# Fitting an antibody to the helical face of FliJ

How can a binder bury aromatic rings while satisfying the charged side chains right beside them? That was the problem posed by a largely helical site on the flagellar protein FliJ from Gammaproteobacteria. Every structure and binding outcome here was computed rather than measured.

The target: MTKIQRFRQLEKMAENACDKAGRELGQAQDNHSKEQDQLNQLTGFFDEYSERFNSAGATGMNARQLGDFRAFFGQLDNAIESQRQIMVDMGAKVEARQTVWIEKHQRTRSLSQALEQVKKEQLLQRNKREQKETDDRPSATGKGWS

The starting antibody Fv: VH: EVQLEQSGAELMKPGASVKISCKATGYDLNFAIHEWIKQRPGHSLEWIGEIFPPFGFLYYNEKVKGKVTFTADASSNTAYMQLSSLTSEDSAVYYCARSFFFIDYWGQGTTLTVSS VL: DIELTQSPATLSVTPGDSVSLSCRASQSVSSRLHWYQQKSHESPRLLIKYASTSFSGIPSRFSGSGSGTDFTLSINSVETEDFGVYFCQQSGGLVFTFGGGTKLDIK

Predicted structure:
Amino acid sequence: MTKIQRFRQLEKMAENACDKAGRELGQAQDNHSKEQDQLNQLTGFFDEYSERFNSAGATGMNARQLGDFRAFFGQLDNAIESQRQIMVDMGAKVEARQTVWIEKHQRTRSLSQALEQVKKEQLLQRNKREQKETDDRPSATGKGWS
Amino acid sequence: EVQLEQSGAELMKPGASVKISCKATGYDLNFAIHEWIKQRPGHSLEWIGEIFPPFGFLYYNEKVKGKVTFTADASSNTAYMQLSSLTSEDSAVYYCARSFFFIDYWGQGTTLTVSS
Amino acid sequence: DIELTQSPATLSVTPGDSVSLSCRASQSVSSRLHWYQQKSHESPRLLIKYASTSFSGIPSRFSGSGSGTDFTLSINSVETEDFGVYFCQQSGGLVFTFGGGTKLDIK
């Protein structure tokens, strides 16, 4: 196996690992977005019901209705707290996937750069050999190809 | 696809009760607020009230206190509104609707006629 | 209850005209004002939420503006399919209320 063939194989393996990490990051980001949408909906309900409650004041409601609203806000606040815990877990998962993706991406870029350098070195050595063969000939043209 | 399918038109006598159903498809009834709205010919739309099924939260317009009862059945994904002690003033089209304070989807409406 | 006053009650226009429909609230609802269209024998449909945000699938000729107490629905270049009744609705108060509607008729 040539040096170029060896580096191509390593680059392909690194690309495949980067692609896999990218898909896993994308899935974690999608899951995070879905749970964030649910949190936004719950906090939106809390904010809008709070504004409705405050704008009307308590004067239009009896004690039972006031109690029902207070229980509702309590239940909604508990749901929001639970969803915030889910968001913490999802955020940590996104961060972990992102760290892995960055590592795989950097490795792929490093191997791509190394492969390009090996290609340039081999091309340079081929041109030196071809130029030396042309210069050693008795031919008047003297110009090799490049 | 989000849809709200309401029960069919009702012809009722004064003093009777009627129960209008509203079946949600394409989403879970437990993740939205459901509004009920009345429309009489020549009148504006009139908000009856709302239900948030997960908490059993109900809030009625004071104008319909004692006339209206909301329920929901999670197993059938269906909301219900019961009207009692019907009068000719209850003759209208009744809508159920999905709400996030703006109403994004409306049922097709249920026409109630109370003949006096 | 927060009263919503819509004007004009009826607006007669030729297709291609641009129109503005007014909704005035008796007290501030901030941006909690929503616009609906109701065609004959149909249920209402949402056009604009939170004063100025277009609902999904609504033609761009519909736009909303305003905050507080004064709100406007604008229809740029009315089409024949736009004729019907337009309602505003507020969600800022404990009781949701609707305006009386503006009927958009062919001239």

H: and L: mark the antibody's heavy and light chains, each numbered sequentially; unprefixed residues belong to FliJ.

In the starting model, our first lead, heavy-chain phenylalanines lay against Phe45, Tyr49, Phe69 and Phe72, while the light chain met Glu48, Glu51, Arg52 and Ser55.

## Where CDR-H3 meets CDR-L3

When H:phenylalanine 101 to glycine and L:glycine 93 to serine were modeled together, the complex was greatly destabilized. H:Phe101 had touched Phe45, Glu48, Tyr49 and Arg52, and L:Gly93 had made a backbone hydrogen bond to Arg52. The variant could not be placed reliably, so neither mutation could be singled out.

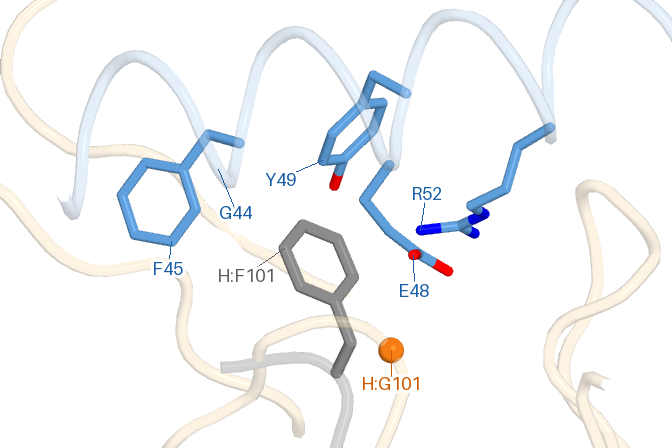
H:phenylalanine 101 to glycine, with the old side chain in gray, the new residue in orange, and target residues including Phe45, Glu48, Tyr49 and Arg52 in blue. Only one of the repeated predictions is pictured each time, with dashes for its possible hydrogen bonds; only those that persist from model to model count as bonds in the text.

The variant with H:phenylalanine 101 to tyrosine and L:glycine 92 to tyrosine was expected to bind far less tightly than the current lead. L:Gly92 had made a backbone hydrogen bond to Ser55. The new hydroxyl at H:101 may have been hard to bury, but no dependable structure emerged to check.

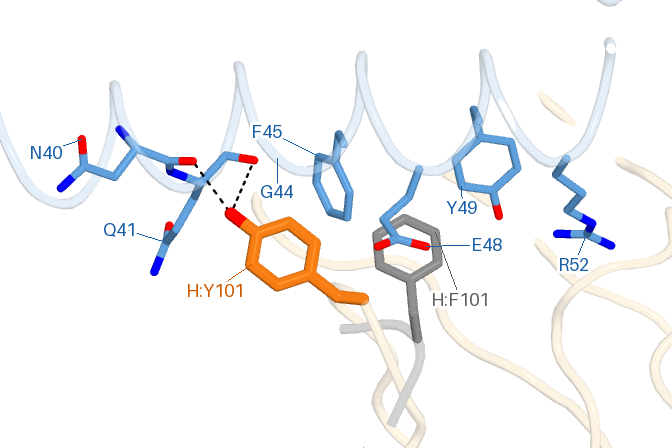
H:phenylalanine 101 to tyrosine, beside Phe45, Glu48, Tyr49 and Arg52.

## CDR-H2 and the rim of the site

What H:phenylalanine 52 to isoleucine and H:phenylalanine 57 to aspartate produced was much weaker predicted binding. Together, these rings had covered Phe45, Tyr49, Phe69 and Phe72. The new geometry was uncertain, but a smaller side chain and a carboxylate, costly to strip of water, plausibly suited that patch poorly.

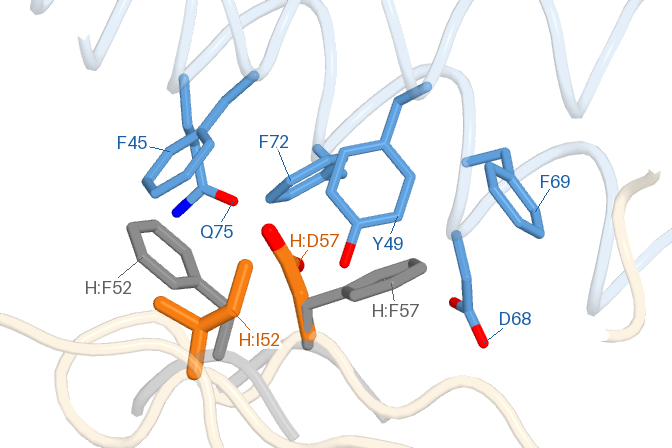
H:phenylalanine 52 to isoleucine and H:phenylalanine 57 to aspartate, laid onto the earlier pose near Phe45, Tyr49, Phe69 and Phe72.

Carrying H:tyrosine 59 to histidine and L:glycine 92 to histidine, the antibody was predicted to be a stronger binder, and it became the current lead. H:His59 rested on Phe69, as the tyrosine had. L:His92 kept the backbone hydrogen bond to Ser55 and now also leaned against that residue. Both mutations preserved existing contacts, and either could have supplied the gain.

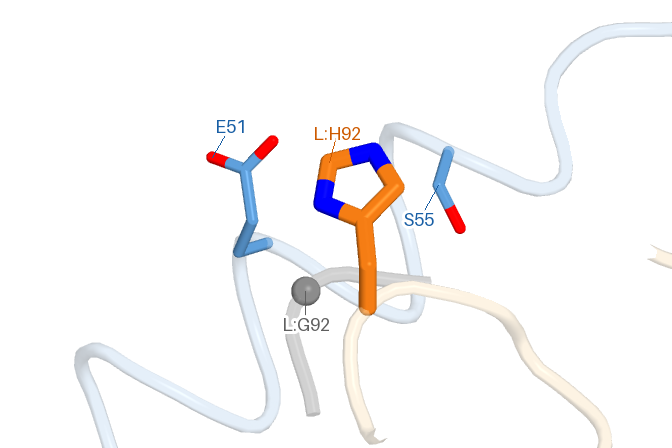
L:glycine 92 to histidine, beside Glu51 and Ser55.

Assessed with H:isoleucine 33 to proline and L:serine 30 to lysine, the binder outperformed the current lead in the model, and both mutations were kept. L:Ser30 had lacked a steady partner, whereas the long, positive lysine formed a salt bridge with Glu51.

In CDR-H1, H:Pro33 retained Phe45 but released Tyr49, which H:Phe52 picked up. H:His59 gained a hydrogen bond to Arg52, and H:Phe31 lost its backbone bond to Gln41. The charge pairing may have helped, though so may this repacking.

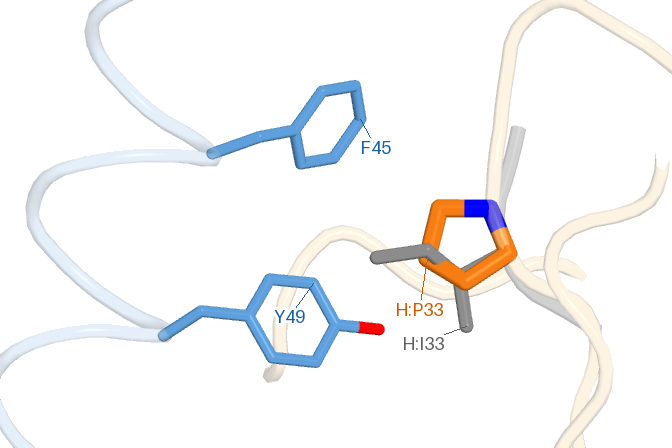
H:isoleucine 33 to proline, beside Phe45 and Tyr49.

## The patch around Phe72

When H:phenylalanine 55 to tryptophan and H:phenylalanine 57 to tyrosine were modeled, the complex was severely destabilized. H:Phe55 had nestled against Phe72, Gln75, Leu76 and Ala79, and H:Phe57 against Tyr49, Phe69 and Phe72. No trustworthy arrangement replaced this one. Aromatic character alone was apparently insufficient, perhaps because the patch had little room for extra bulk or polarity.

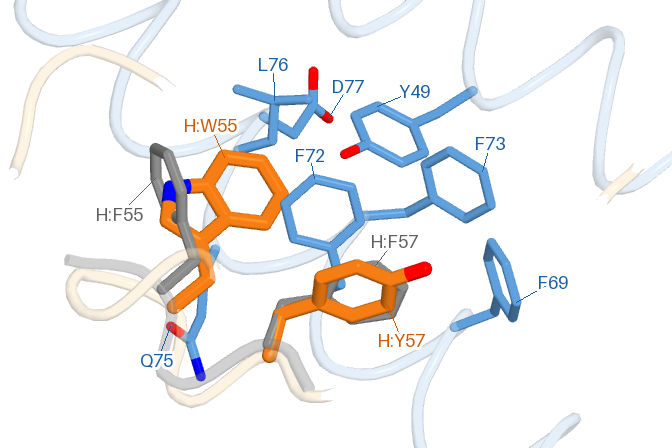
H:phenylalanine 55 to tryptophan and H:phenylalanine 57 to tyrosine, overlaid on the earlier pose near Tyr49, Phe69, Phe72 and Leu76.

The variant with H:phenylalanine 55 to leucine and L:arginine 32 to serine was expected to bind much less tightly than the current lead. Its placement was unresolved. Leucine lacked the flat ring that had met Phe72, and serine could not reproduce the arginine's salt bridges to Glu48 and Glu51. Either loss could have mattered.

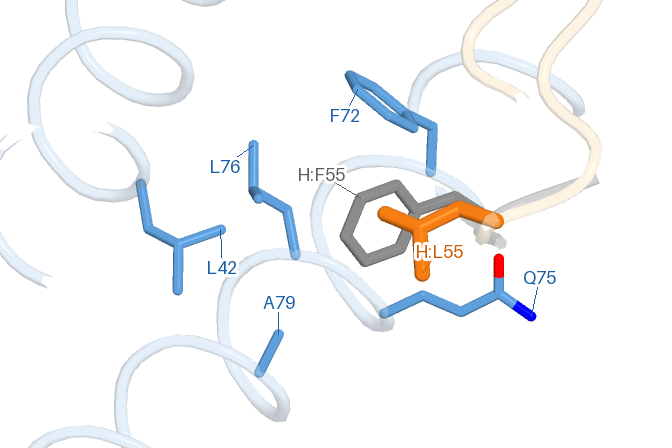
H:phenylalanine 55 to leucine, near Phe72, Gln75, Leu76 and Ala79.

What H:phenylalanine 55 to serine and L:glycine 93 to tyrosine produced was far weaker computed binding, with no convincing docked structure. Serine offered little to cover Phe72 and Leu76, and tyrosine may have disturbed the backbone contact with Arg52.

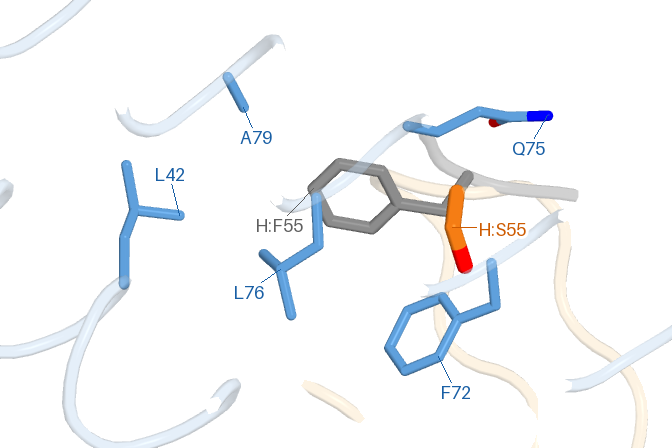
H:phenylalanine 55 to serine, placed on the earlier pose near Phe72, Gln75, Leu76 and Ala79.

Carrying H:phenylalanine 52 to lysine and H:phenylalanine 57 to tryptophan, the antibody was predicted to be a much weaker binder. Its contacts could not be assigned. Presumably a charge was unwelcome where H:Phe52 had sat among Phe45, Tyr49 and Phe72, or the larger ring crowded Phe69.

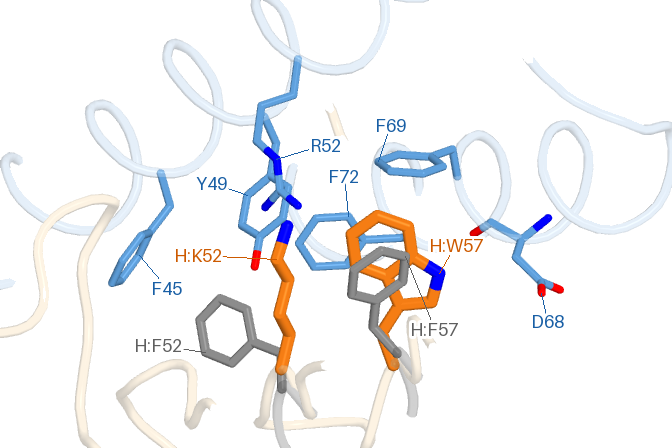
H:phenylalanine 52 to lysine and H:phenylalanine 57 to tryptophan, superposed on the earlier pose near Phe45, Tyr49, Phe69 and Phe72.

Assessed with H:phenylalanine 57 to asparagine and H:phenylalanine 101 to leucine, the binder fell far short of the current lead in the calculation. No clear binding mode appeared. Both positions had contacted Tyr49, and a small polar amide seemed an especially poor cover for Phe69 and Phe72.

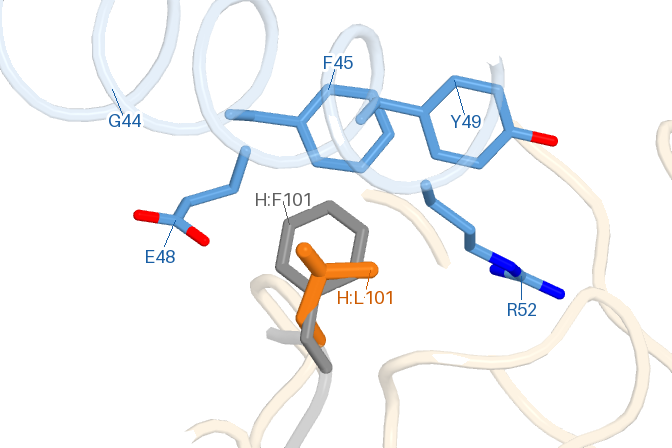
H:phenylalanine 101 to leucine, beside Phe45, Glu48, Tyr49 and Arg52.

## The polar stretch from Glu48 to Ser55

When H:histidine 59 to tyrosine and L:arginine 32 to tyrosine were modeled, the complex was strongly destabilized. H:Tyr59 stayed on Phe69 but traded a hydrogen bond with Arg52 for one with Gln65. L:Tyr32 still touched Glu51, yet the salt bridges to Glu48 and Glu51 vanished, as did the packing of L:Tyr50 against Glu48. Lost charge pairing was a likely cause, though the reversion at H:59 may have contributed.

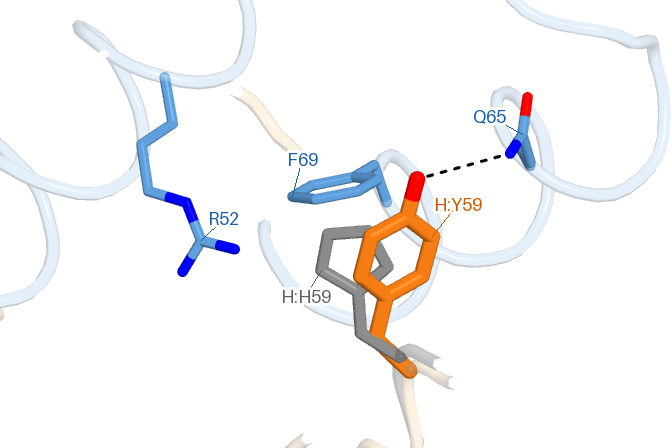
H:histidine 59 to tyrosine, near Arg52, Gln65 and Phe69.

The variant with H:proline 54 to arginine and H:phenylalanine 101 to glycine was expected to bind more tightly, and it became the current lead. In CDR-H2, H:Pro54 had grazed Gln75, and the arginine only brushed Leu42 and Ala79. H:Gly101 gave up the ring's packing and scarcely reached Glu48. Elsewhere, H:Pro33 regained Tyr49, H:Phe57 reached Asp68, and L:His92 hydrogen-bonded to Glu51, while H:Glu62 lost its bond to Gln65.

The mutated residues' own contacts did not explain the gain; perhaps the interface resettled. This same glycine had fared badly earlier, suggesting that its companion mutation or the surrounding sequence made the difference.

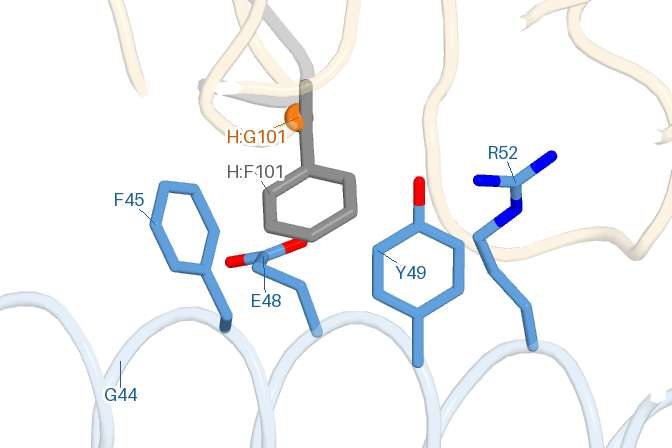
H:phenylalanine 101 to glycine, near Phe45, Glu48, Tyr49 and Arg52.

What H:histidine 34 to isoleucine and L:histidine 92 to alanine produced was essentially unaltered predicted binding, so the lead stood. Neither residue at H:34, in CDR-H1, steadily touched FliJ. L:Ala92 lost the hydrogen bond to Glu51 and the packing against Glu51 and Ser55. It kept the backbone bond to Ser55, however, and L:Leu94 gained one there, possibly compensating.

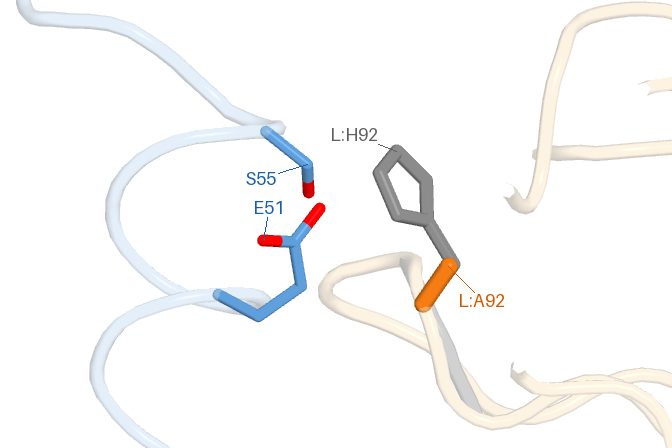
L:histidine 92 to alanine, beside Glu51 and Ser55.

Carrying H:serine 99 to arginine and L:histidine 92 to tyrosine, the antibody was predicted to bind about as well as the current lead, and neither mutation was kept. In CDR-H3, H:Ser99 had skimmed Phe45. The arginine formed a salt bridge with Glu48 and a hydrogen bond with Tyr49, but approached the similarly charged Arg52. L:Tyr92 preserved the histidine's contacts except its hydrogen bond to Glu51.

Hydrogen bonds appeared from H:Glu62 to Gln65 and from the H:Gly101 backbone to Glu48. Meanwhile, L:Arg32 lost its Glu48 salt bridge, and H:Pro33 and L:Lys30 stopped packing against Tyr49 and Glu51, respectively. Gains and losses apparently canceled.

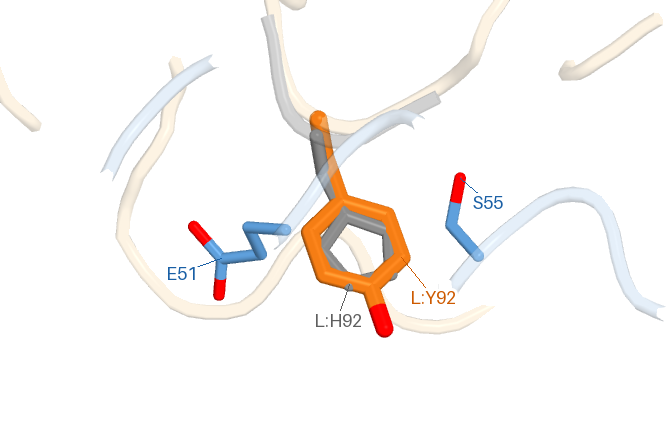
L:histidine 92 to tyrosine, beside Glu51 and Ser55.

## The whole interface

The best design carried H:Pro33, H:Arg54, H:His59, H:Gly101, L:Lys30 and L:His92. Its interface was confidently modeled, and its predicted binding was far better than at the start.

Its sequence: VH: EVQLEQSGAELMKPGASVKISCKATGYDLNFAPHEWIKQRPGHSLEWIGEIFPRFGFLHYNEKVKGKVTFTADASSNTAYMQLSSLTSEDSAVYYCARSFGFIDYWGQGTTLTVSS VL: DIELTQSPATLSVTPGDSVSLSCRASQSVKSRLHWYQQKSHESPRLLIKYASTSFSGIPSRFSGSGSGTDFTLSINSVETEDFGVYFCQQSHGLVFTFGGGTKLDIK

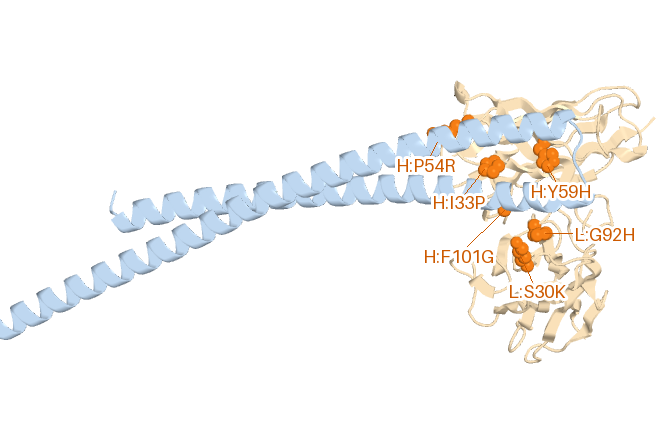
The final complex, with FliJ in pale blue, the antibody in pale orange, and side chains that differ from the start as orange spheres.

So what did the predictions favor? At the core, they favored phenylalanines at H:52, H:55 and H:57, covering Phe45, Tyr49, Phe69, Phe72 and Leu76. Every variant replacing any of them fared far worse, although none was a single mutation.

Beside that core, they favored long positive side chains at L:30 and L:32, facing Glu51 and Glu48, and histidine at H:59, against Phe69. Arg52 was held by H:Glu50, never varied, and by backbone bonds from L:Gly93 and L:Leu94. L:92 accepted several side chains, and H:101 could do without a ring in a suitable setting.

The changes to avoid, on these predictions, were resizing the CDR-H2 phenylalanines or making them polar, removing the charge at L:32 and, more tentatively, giving L:Gly93 a side chain.